Substitutions in a minibinder against a DUF5678 protein

The starting design is a helical minibinder that lays its first helix across its target, a DUF5678 domain-containing protein from a Poribacteria bacterium. Every structure and binding outcome here comes from computational prediction, not measurement.

Target sequence: MLITGDKKKDKKLWQDVKWSREHSQELHDNYERMWVAIYDQQVVASDKKPRMVEKIALEKTGVSRKELYIIYVEDSKALYRQAEF

Starting binder sequence: NEDLTPEERDALGAILGARVDFVKSDLKESGELSPEMAAILTRIGTALANSGNLSSVDPKELRRALRVLKRYSKRFGPEADNVIKAIEEALKEQ

Backbone model:
């Protein structure tokens, strides 16, 4: 299944997922209990409200919503649990 | 989904789970999410994030979630579209 409809953009999105996992401690330390938008292997927006994160990220990057990886940064206990796989 | 590496399949599940989480949180904030539907969306998001498939989710719950996602599809666009497709594929296989 293609998320963006473009193989190259899907790969870039997959790399952003990988980046978020590799930097999970940094995300936790700086953005705990916030939403973040990740694009091009960096945090491009953060906020308590997911719609605000979406808006800021779209304005900053100029890309489509499909290309953004927007996640909620849970506390360290929840994040550690996901990473134990 | 032939040809996806294990890492790519796992990333797809993470993306879809995050899309469900976004929809759930936005609907909850606007007061448009019942506790029952919140629980259903949580199970769907968790299944996607953990395994990338919905075989563990009750088909009746999948159909209820599908109706909600389609009702709000204009509001969510890409967030709902990919999840809708995943649910439709899961229902076809059952």
């Amino acid at each position: 299944m293609l998320i963006t409809g473009d193989k190259k953009k899907d790969k870039k999105l997959w790399q952003d997922v990988k980046w978020s996992r590799e930097h999970s401690q940094e995300l936790h330390d700086n953005y705990e209990r916030m939403w973040v938008a990740i694009y091009d292997q960096q945090v491009v927006a953060s906020d308590k409200k997911p719609r605000m994160v979406e808006k800021i990220a779209l304005e900053k990057t100029g890309v489509s919503r499909k290309e953004l990886y927007i996640i909620y940064v849970e506390d360290s206990k929840a994040l550690y649990r996901q990473a134990e796989f | 989904n032939e040809d996806l590496t294990p890492e790519e399949r796992d990333a797809l599940g993470a993306i879809l789970g995050a899309r469900v989480d976004f929809v759930k949180s936005d609907l909850k904030e606007s007061g448009e999410l019942s506790p029952e539907m919140a629980a259903i969306l949580t199970r769907i998001g968790t299944a996607l994030a953990n395994s990338g498939n919905l075989s563990s989710v009750d088909p009746k719950e999948l159909r209820r979630a599908l109706r909600v996602l389609k009702r709000y599809s204009k509001r969510f666009g890409p967030e709902a579209d990919n999840v809708i497709k995943a649910i439709e594929e899961a229902l076809k296989e059952q």

Along the binder's first helix, A11, L12, I15 and L16 cover a hydrophobic patch formed by target I3, L13, W14, V17 and Y69. Farther on, binder F22 nestles among target W35, P50, R51, E54 and I70, while binder D10 and D26 form salt bridges with target R21 and R51, respectively. The binder's third helix and the loop after it reach target R51, R65 and K66. Substitutions always refer to the binder, and each mutant is made from, and compared with, the best design so far.

Q: True or false: R75V would boost the binder's predicted affinity.

A: False; predicted affinity goes down. Valine keeps this third-helix position's backbone hydrogen bond to target R51 and removes a positive charge near it, but binder F76 loses its packing against that arginine. Valine's poor fit to helices may contribute. The starting design stays.

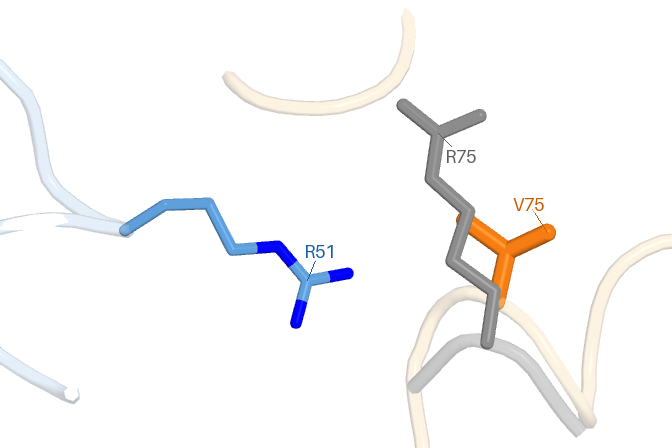
R75V beside target R51, with the old side chain gray, the new one orange and target residues blue. These views use one predicted model apiece and draw its polar contacts as dashes; a bond that most other predictions lack is treated as absent in the text.

Q: Is L4Q+R19H harmful or helpful?

A: Harmful, the prediction suggests, so it is dropped. Polar glutamine gives up the contact that loop residue L4 makes with target W14. In the first helix, H19 hydrogen-bonds to target R65, replacing arginine's bond to the target K66 backbone. The pose shifts, gaining contacts elsewhere but separating binder R75 and F76 from target R51. Either substitution could be responsible.

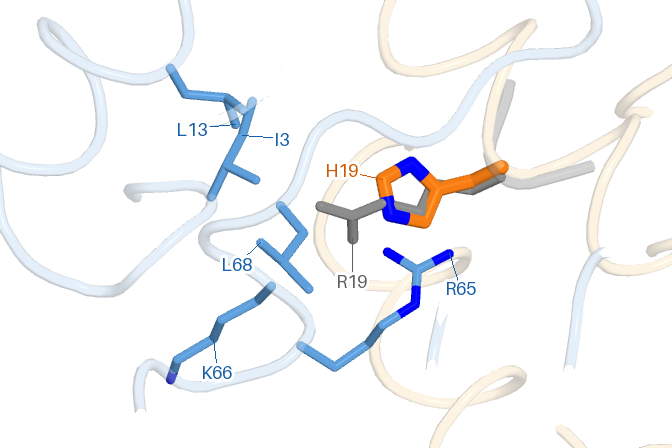
R19H with target I3, L13, R65, K66 and L68.

Q: Does F22L+E79N reduce binding to the target?

A: No, modelled binding holds. The smaller L22 still touches target W35, P50 and I70 but no longer R51 or E54. In the loop, N79 gives up a salt bridge with target R65, and hydrogen-bonds to target E54 where glutamate faced a like charge. Gains and losses may cancel, and neither substitution is kept.

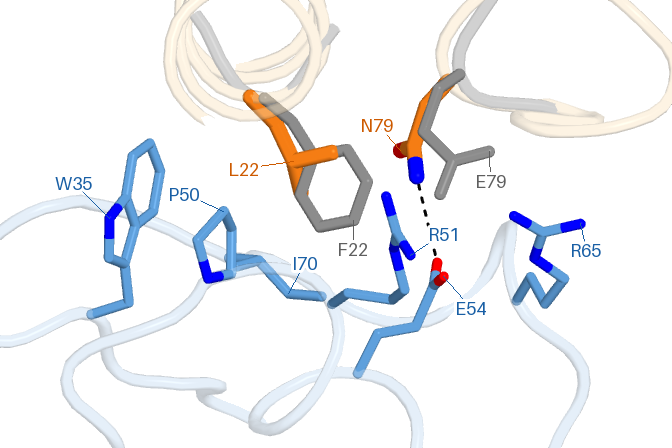
F22L+E79N among target W35, P50, R51, E54, R65 and I70.

Q: Could you tell me whether S25W+E79R improves affinity?

A: No, computed affinity is steady. W25, in the first helix, adds target P50 to serine's contact with target W35, but binder F22 loses W35. R79 switches the salt bridge from target R65 to E54 and rests against target I70. This looks like an even exchange, and the starting design remains.

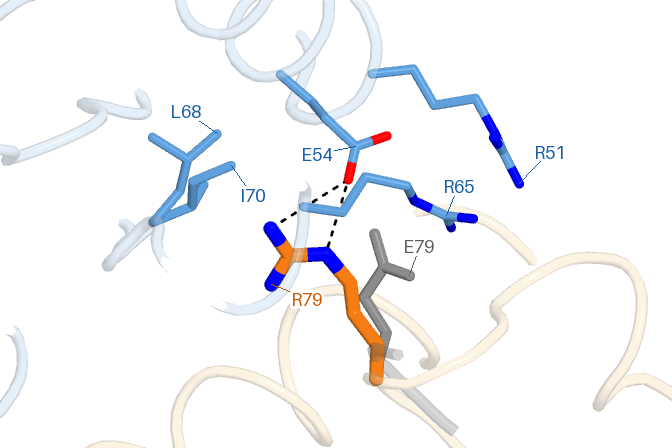
E79R near target R51, E54, R65, L68 and I70.

Q: True or false: E2D would raise predicted affinity.

A: False; predicted affinity stays level. Neither acid has a lasting target contact from this N-terminal loop. Binder A18 picks up a contact with target Y69 without evident benefit, and the mutant is set aside.

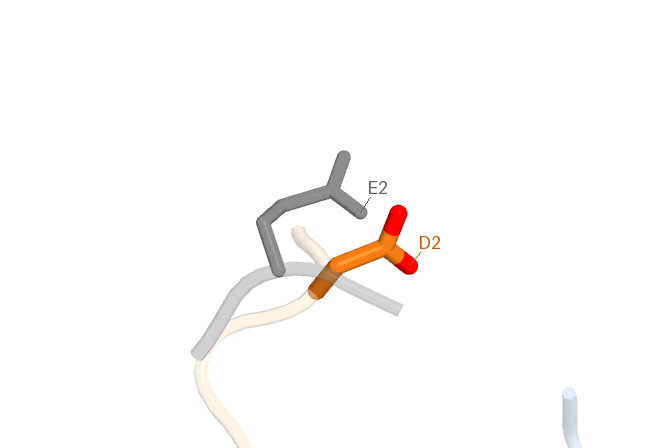
E2D, with no target residue close enough to draw.

Q: Is L4F+K85I harmful or helpful?

A: Neither, in the model. F4 extends leucine's contact with target W14 to target L2 and K7. In the fourth helix, I85 packs against target M1, which lysine only grazes. The extra hydrophobic contact at these edges brings no clear gain and is not retained.

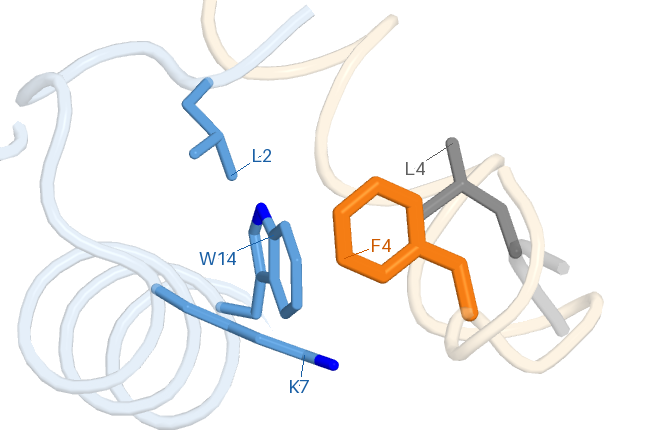
L4F with target L2, K7 and W14.

Q: Does R19E+F22W reduce binding?

A: Yes, it greatly reduces predicted binding and is discarded. E19 turns a like-charge pairing with target R65 into a salt bridge, but forfeits the hydrogen bond to the target K66 backbone. W22 gains a hydrogen bond to the target P50 backbone and loses target I70. Binder F76 and N82 also part from target R51 and I3. The bulky indole may fit poorly, or arginine's backbone bond may matter; the pair cannot tell us which.

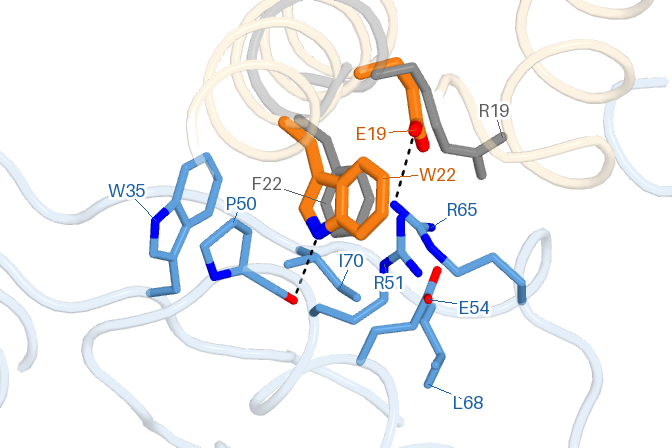
R19E+F22W among target W35, P50, R51, E54, R65, L68 and I70.

Q: Would you say that N82V improves affinity?

A: No, expected affinity is steady. This fourth-helix position trades packing on target I3 for packing on target M1, apparently an equal swap. N82 stays.

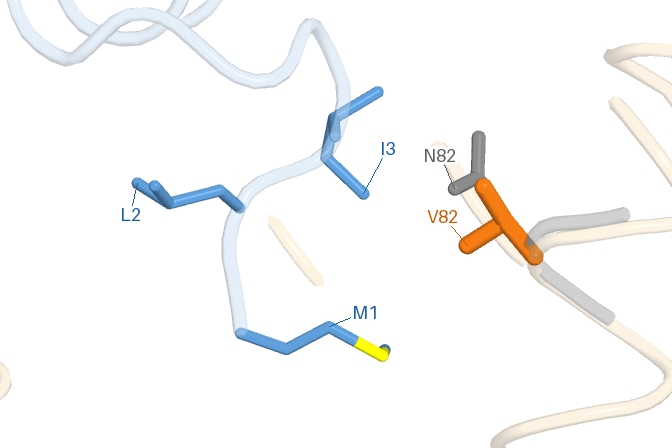
N82V beside target M1, L2 and I3.

Q: True or false: P78G+E79N would boost computed affinity.

A: True, computed affinity goes up. Proline leans on target R65 and K66, whereas G78 only brushes K66. N79 replaces the salt bridge to target R65 with a hydrogen bond and removes the negative charge near target E54. Binder R75 also leaves the like-charged target R51. A more flexible loop with less repulsion may settle better, though neither substitution is tested alone. This becomes the best design so far.

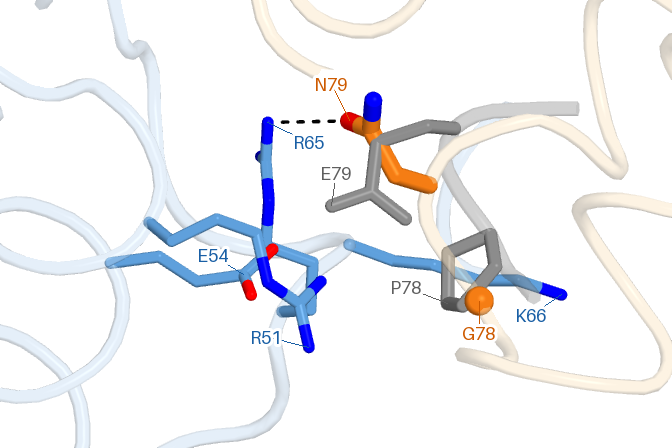
P78G+E79N near target R51, E54, R65 and K66.

Q: Is E2M+E8K harmful or helpful?

A: Neither, by prediction, and it is not adopted. M2, like glutamate, has no persistent target contact. K8, in the first helix, lies against target W14 as E8 does, suggesting that the side chain's hydrocarbon stem matters more than its charge. Binder L4 slips off target W14 at no evident cost.

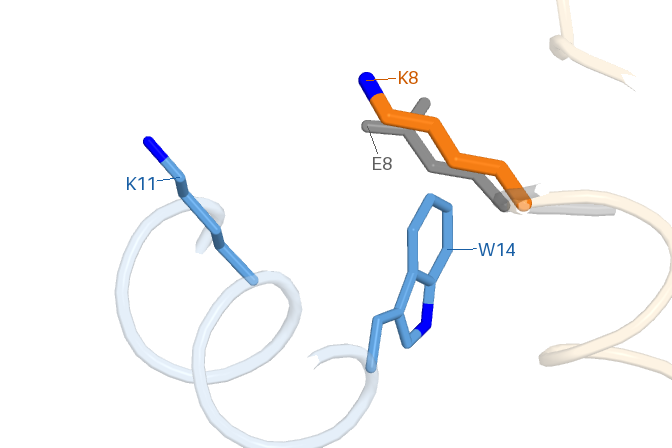
E8K beside target K11 and W14.

Q: Does S25L+N79K reduce binding?

A: Yes, it reduces modelled binding. L25 touches target W35, just as serine does. K79 gains a salt bridge with target E54, but puts a positive charge beside target R65, where asparagine made a hydrogen bond. That exchange may be the cost, although leucine could share the blame. S25 and N79 remain.

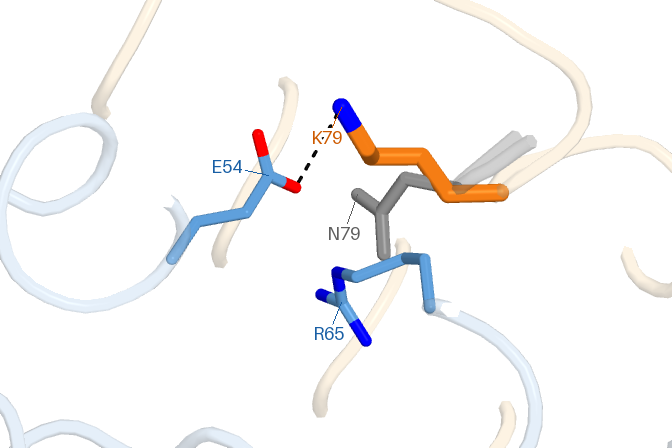
N79K with target E54 and R65.

Q: Could you tell me whether E2D improves affinity now that the binder carries P78G+E79N?

A: No, predicted affinity is steady. Position 2 again makes no stable target contact with either side chain, so E2 stays.

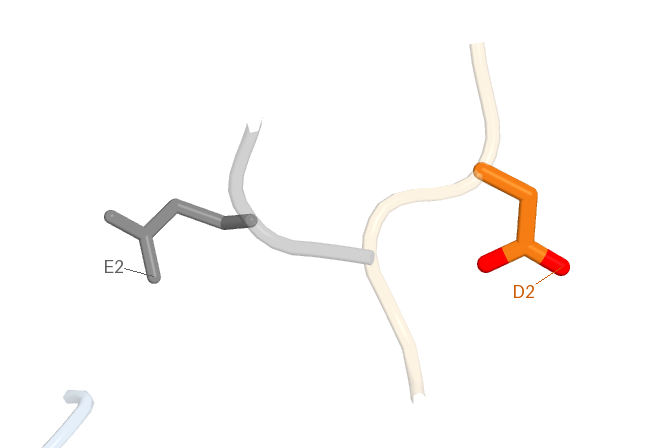
E2D with the old binder laid onto the new pose and no target residue close enough to draw.

Q: True or false: I15L would boost expected affinity.

A: False; expected affinity stays level. Both isomers contact target L13 and Y69, with leucine exchanging target V17 for I3 and W14. Binder L12 also takes over a target W14 contact as binder L4 loses one. The patch seems to accept either shape, and I15 is retained.

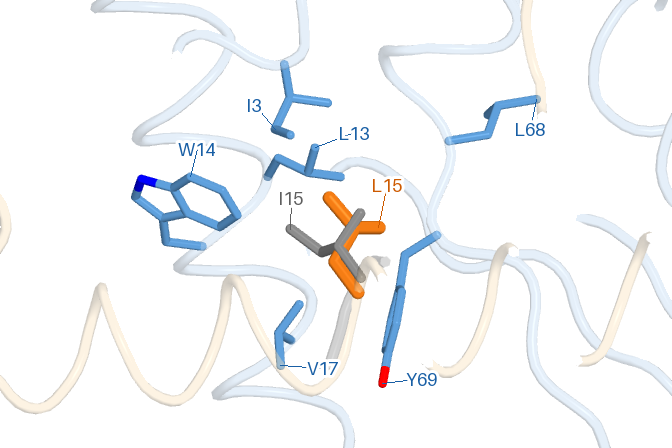
I15L among target I3, L13, W14, V17, L68 and Y69.

Q: Is F76Y harmful or helpful?

A: Neither, according to the prediction. Both rings lie against target R51 from the third helix, and the added hydroxyl finds no target partner. F76 stays.

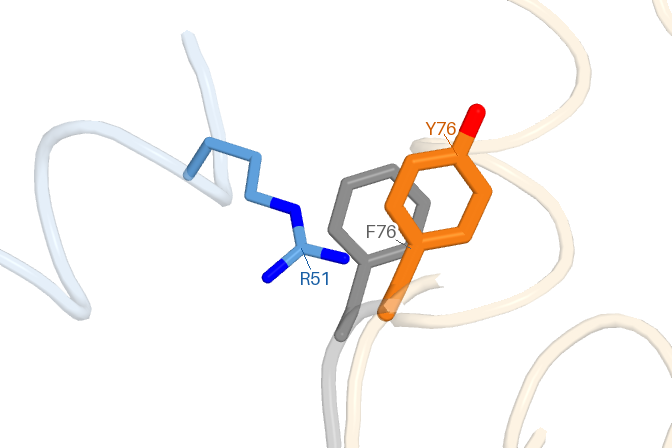
F76Y beside target R51.

Q: Does F76Q+D81Y reduce binding?

A: No, computed binding holds. Q76 keeps the packing on target R51 and adds a hydrogen bond, so an aromatic ring seems optional here. In the fourth helix, Y81 only skims target K66, as aspartate does. Neither is carried forward.

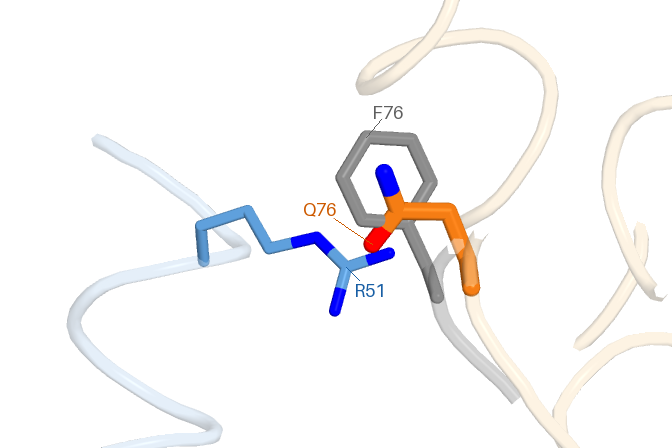
F76Q beside target R51.

Q: Would you say that L12T improves affinity?

A: Yes, predicted affinity improves. Threonine preserves leucine's packing on target I3 and adds a hydrogen bond to target W14. With both a methyl and a hydroxyl, it appears well suited to a hydrophobic patch that also offers an indole NH. L12T joins P78G+E79N in the best design so far.

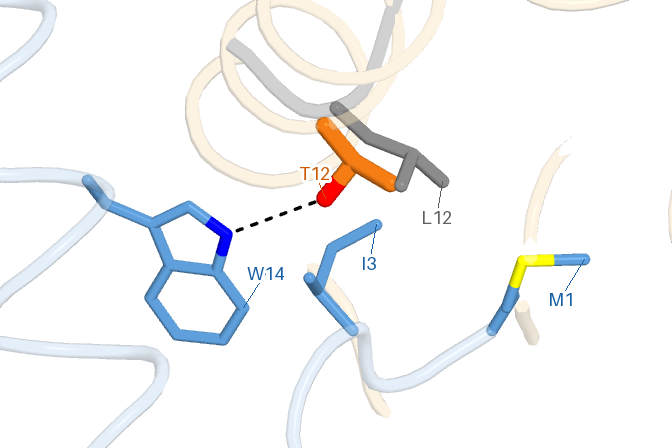
L12T with target M1, I3 and W14.

Q: True or false: E8D would raise modelled affinity.

A: False; modelled affinity goes down. Both acids touch target W14, so the contacts do not explain the drop. Aspartate is shorter and less suited to helices than either glutamate or lysine, which might matter. E8 stays.

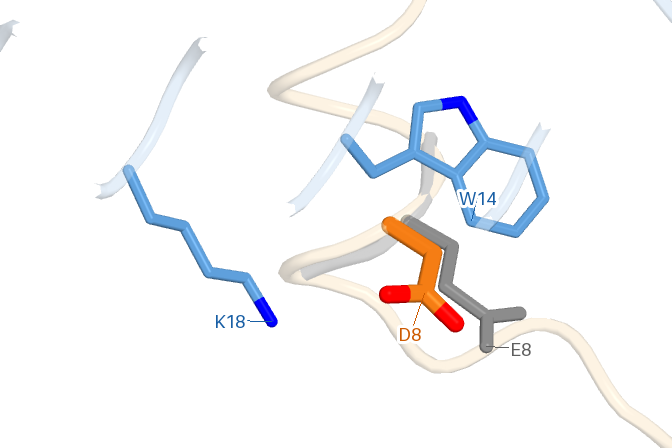
E8D near target W14 and K18.

The best design overall is L12T+P78G+E79N, and its interface is predicted with confidence.

Final binder sequence: NEDLTPEERDATGAILGARVDFVKSDLKESGELSPEMAAILTRIGTALANSGNLSSVDPKELRRALRVLKRYSKRFGGNADNVIKAIEEALKEQ

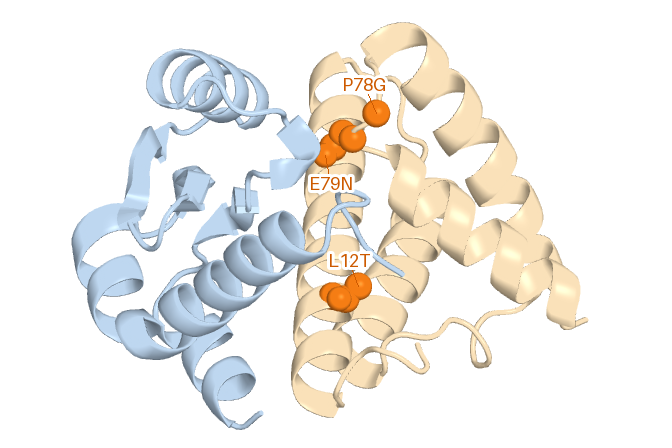
The whole final complex, with the target pale blue, the binder pale orange and side chains that differ from the start as orange spheres.

The predictions favor a first helix that covers the target's I3, L13, W14, V17 and Y69 with nonpolar side chains at binder positions 11, 15 and 16, a threonine at 12 to hydrogen-bond with target W14, and a long side chain at 8. Binder F22 fills the site around target W35, P50 and I70. The salt bridges from binder D10 and D26 to target R21 and R51 persist, though neither residue is varied.

Near target E54 and R65, the favored binder loop pairs glycine at 78 with neutral asparagine at 79. Position 76 can meet target R51 with a ring or an amide, and extra hydrophobic contact at the edges earns little. The predictions argue against aspartate at 8 and valine at 75 and, from paired substitutions only, against replacing R19 or placing tryptophan at 22 or lysine at 79. A new salt bridge alone is no assurance of better predicted binding.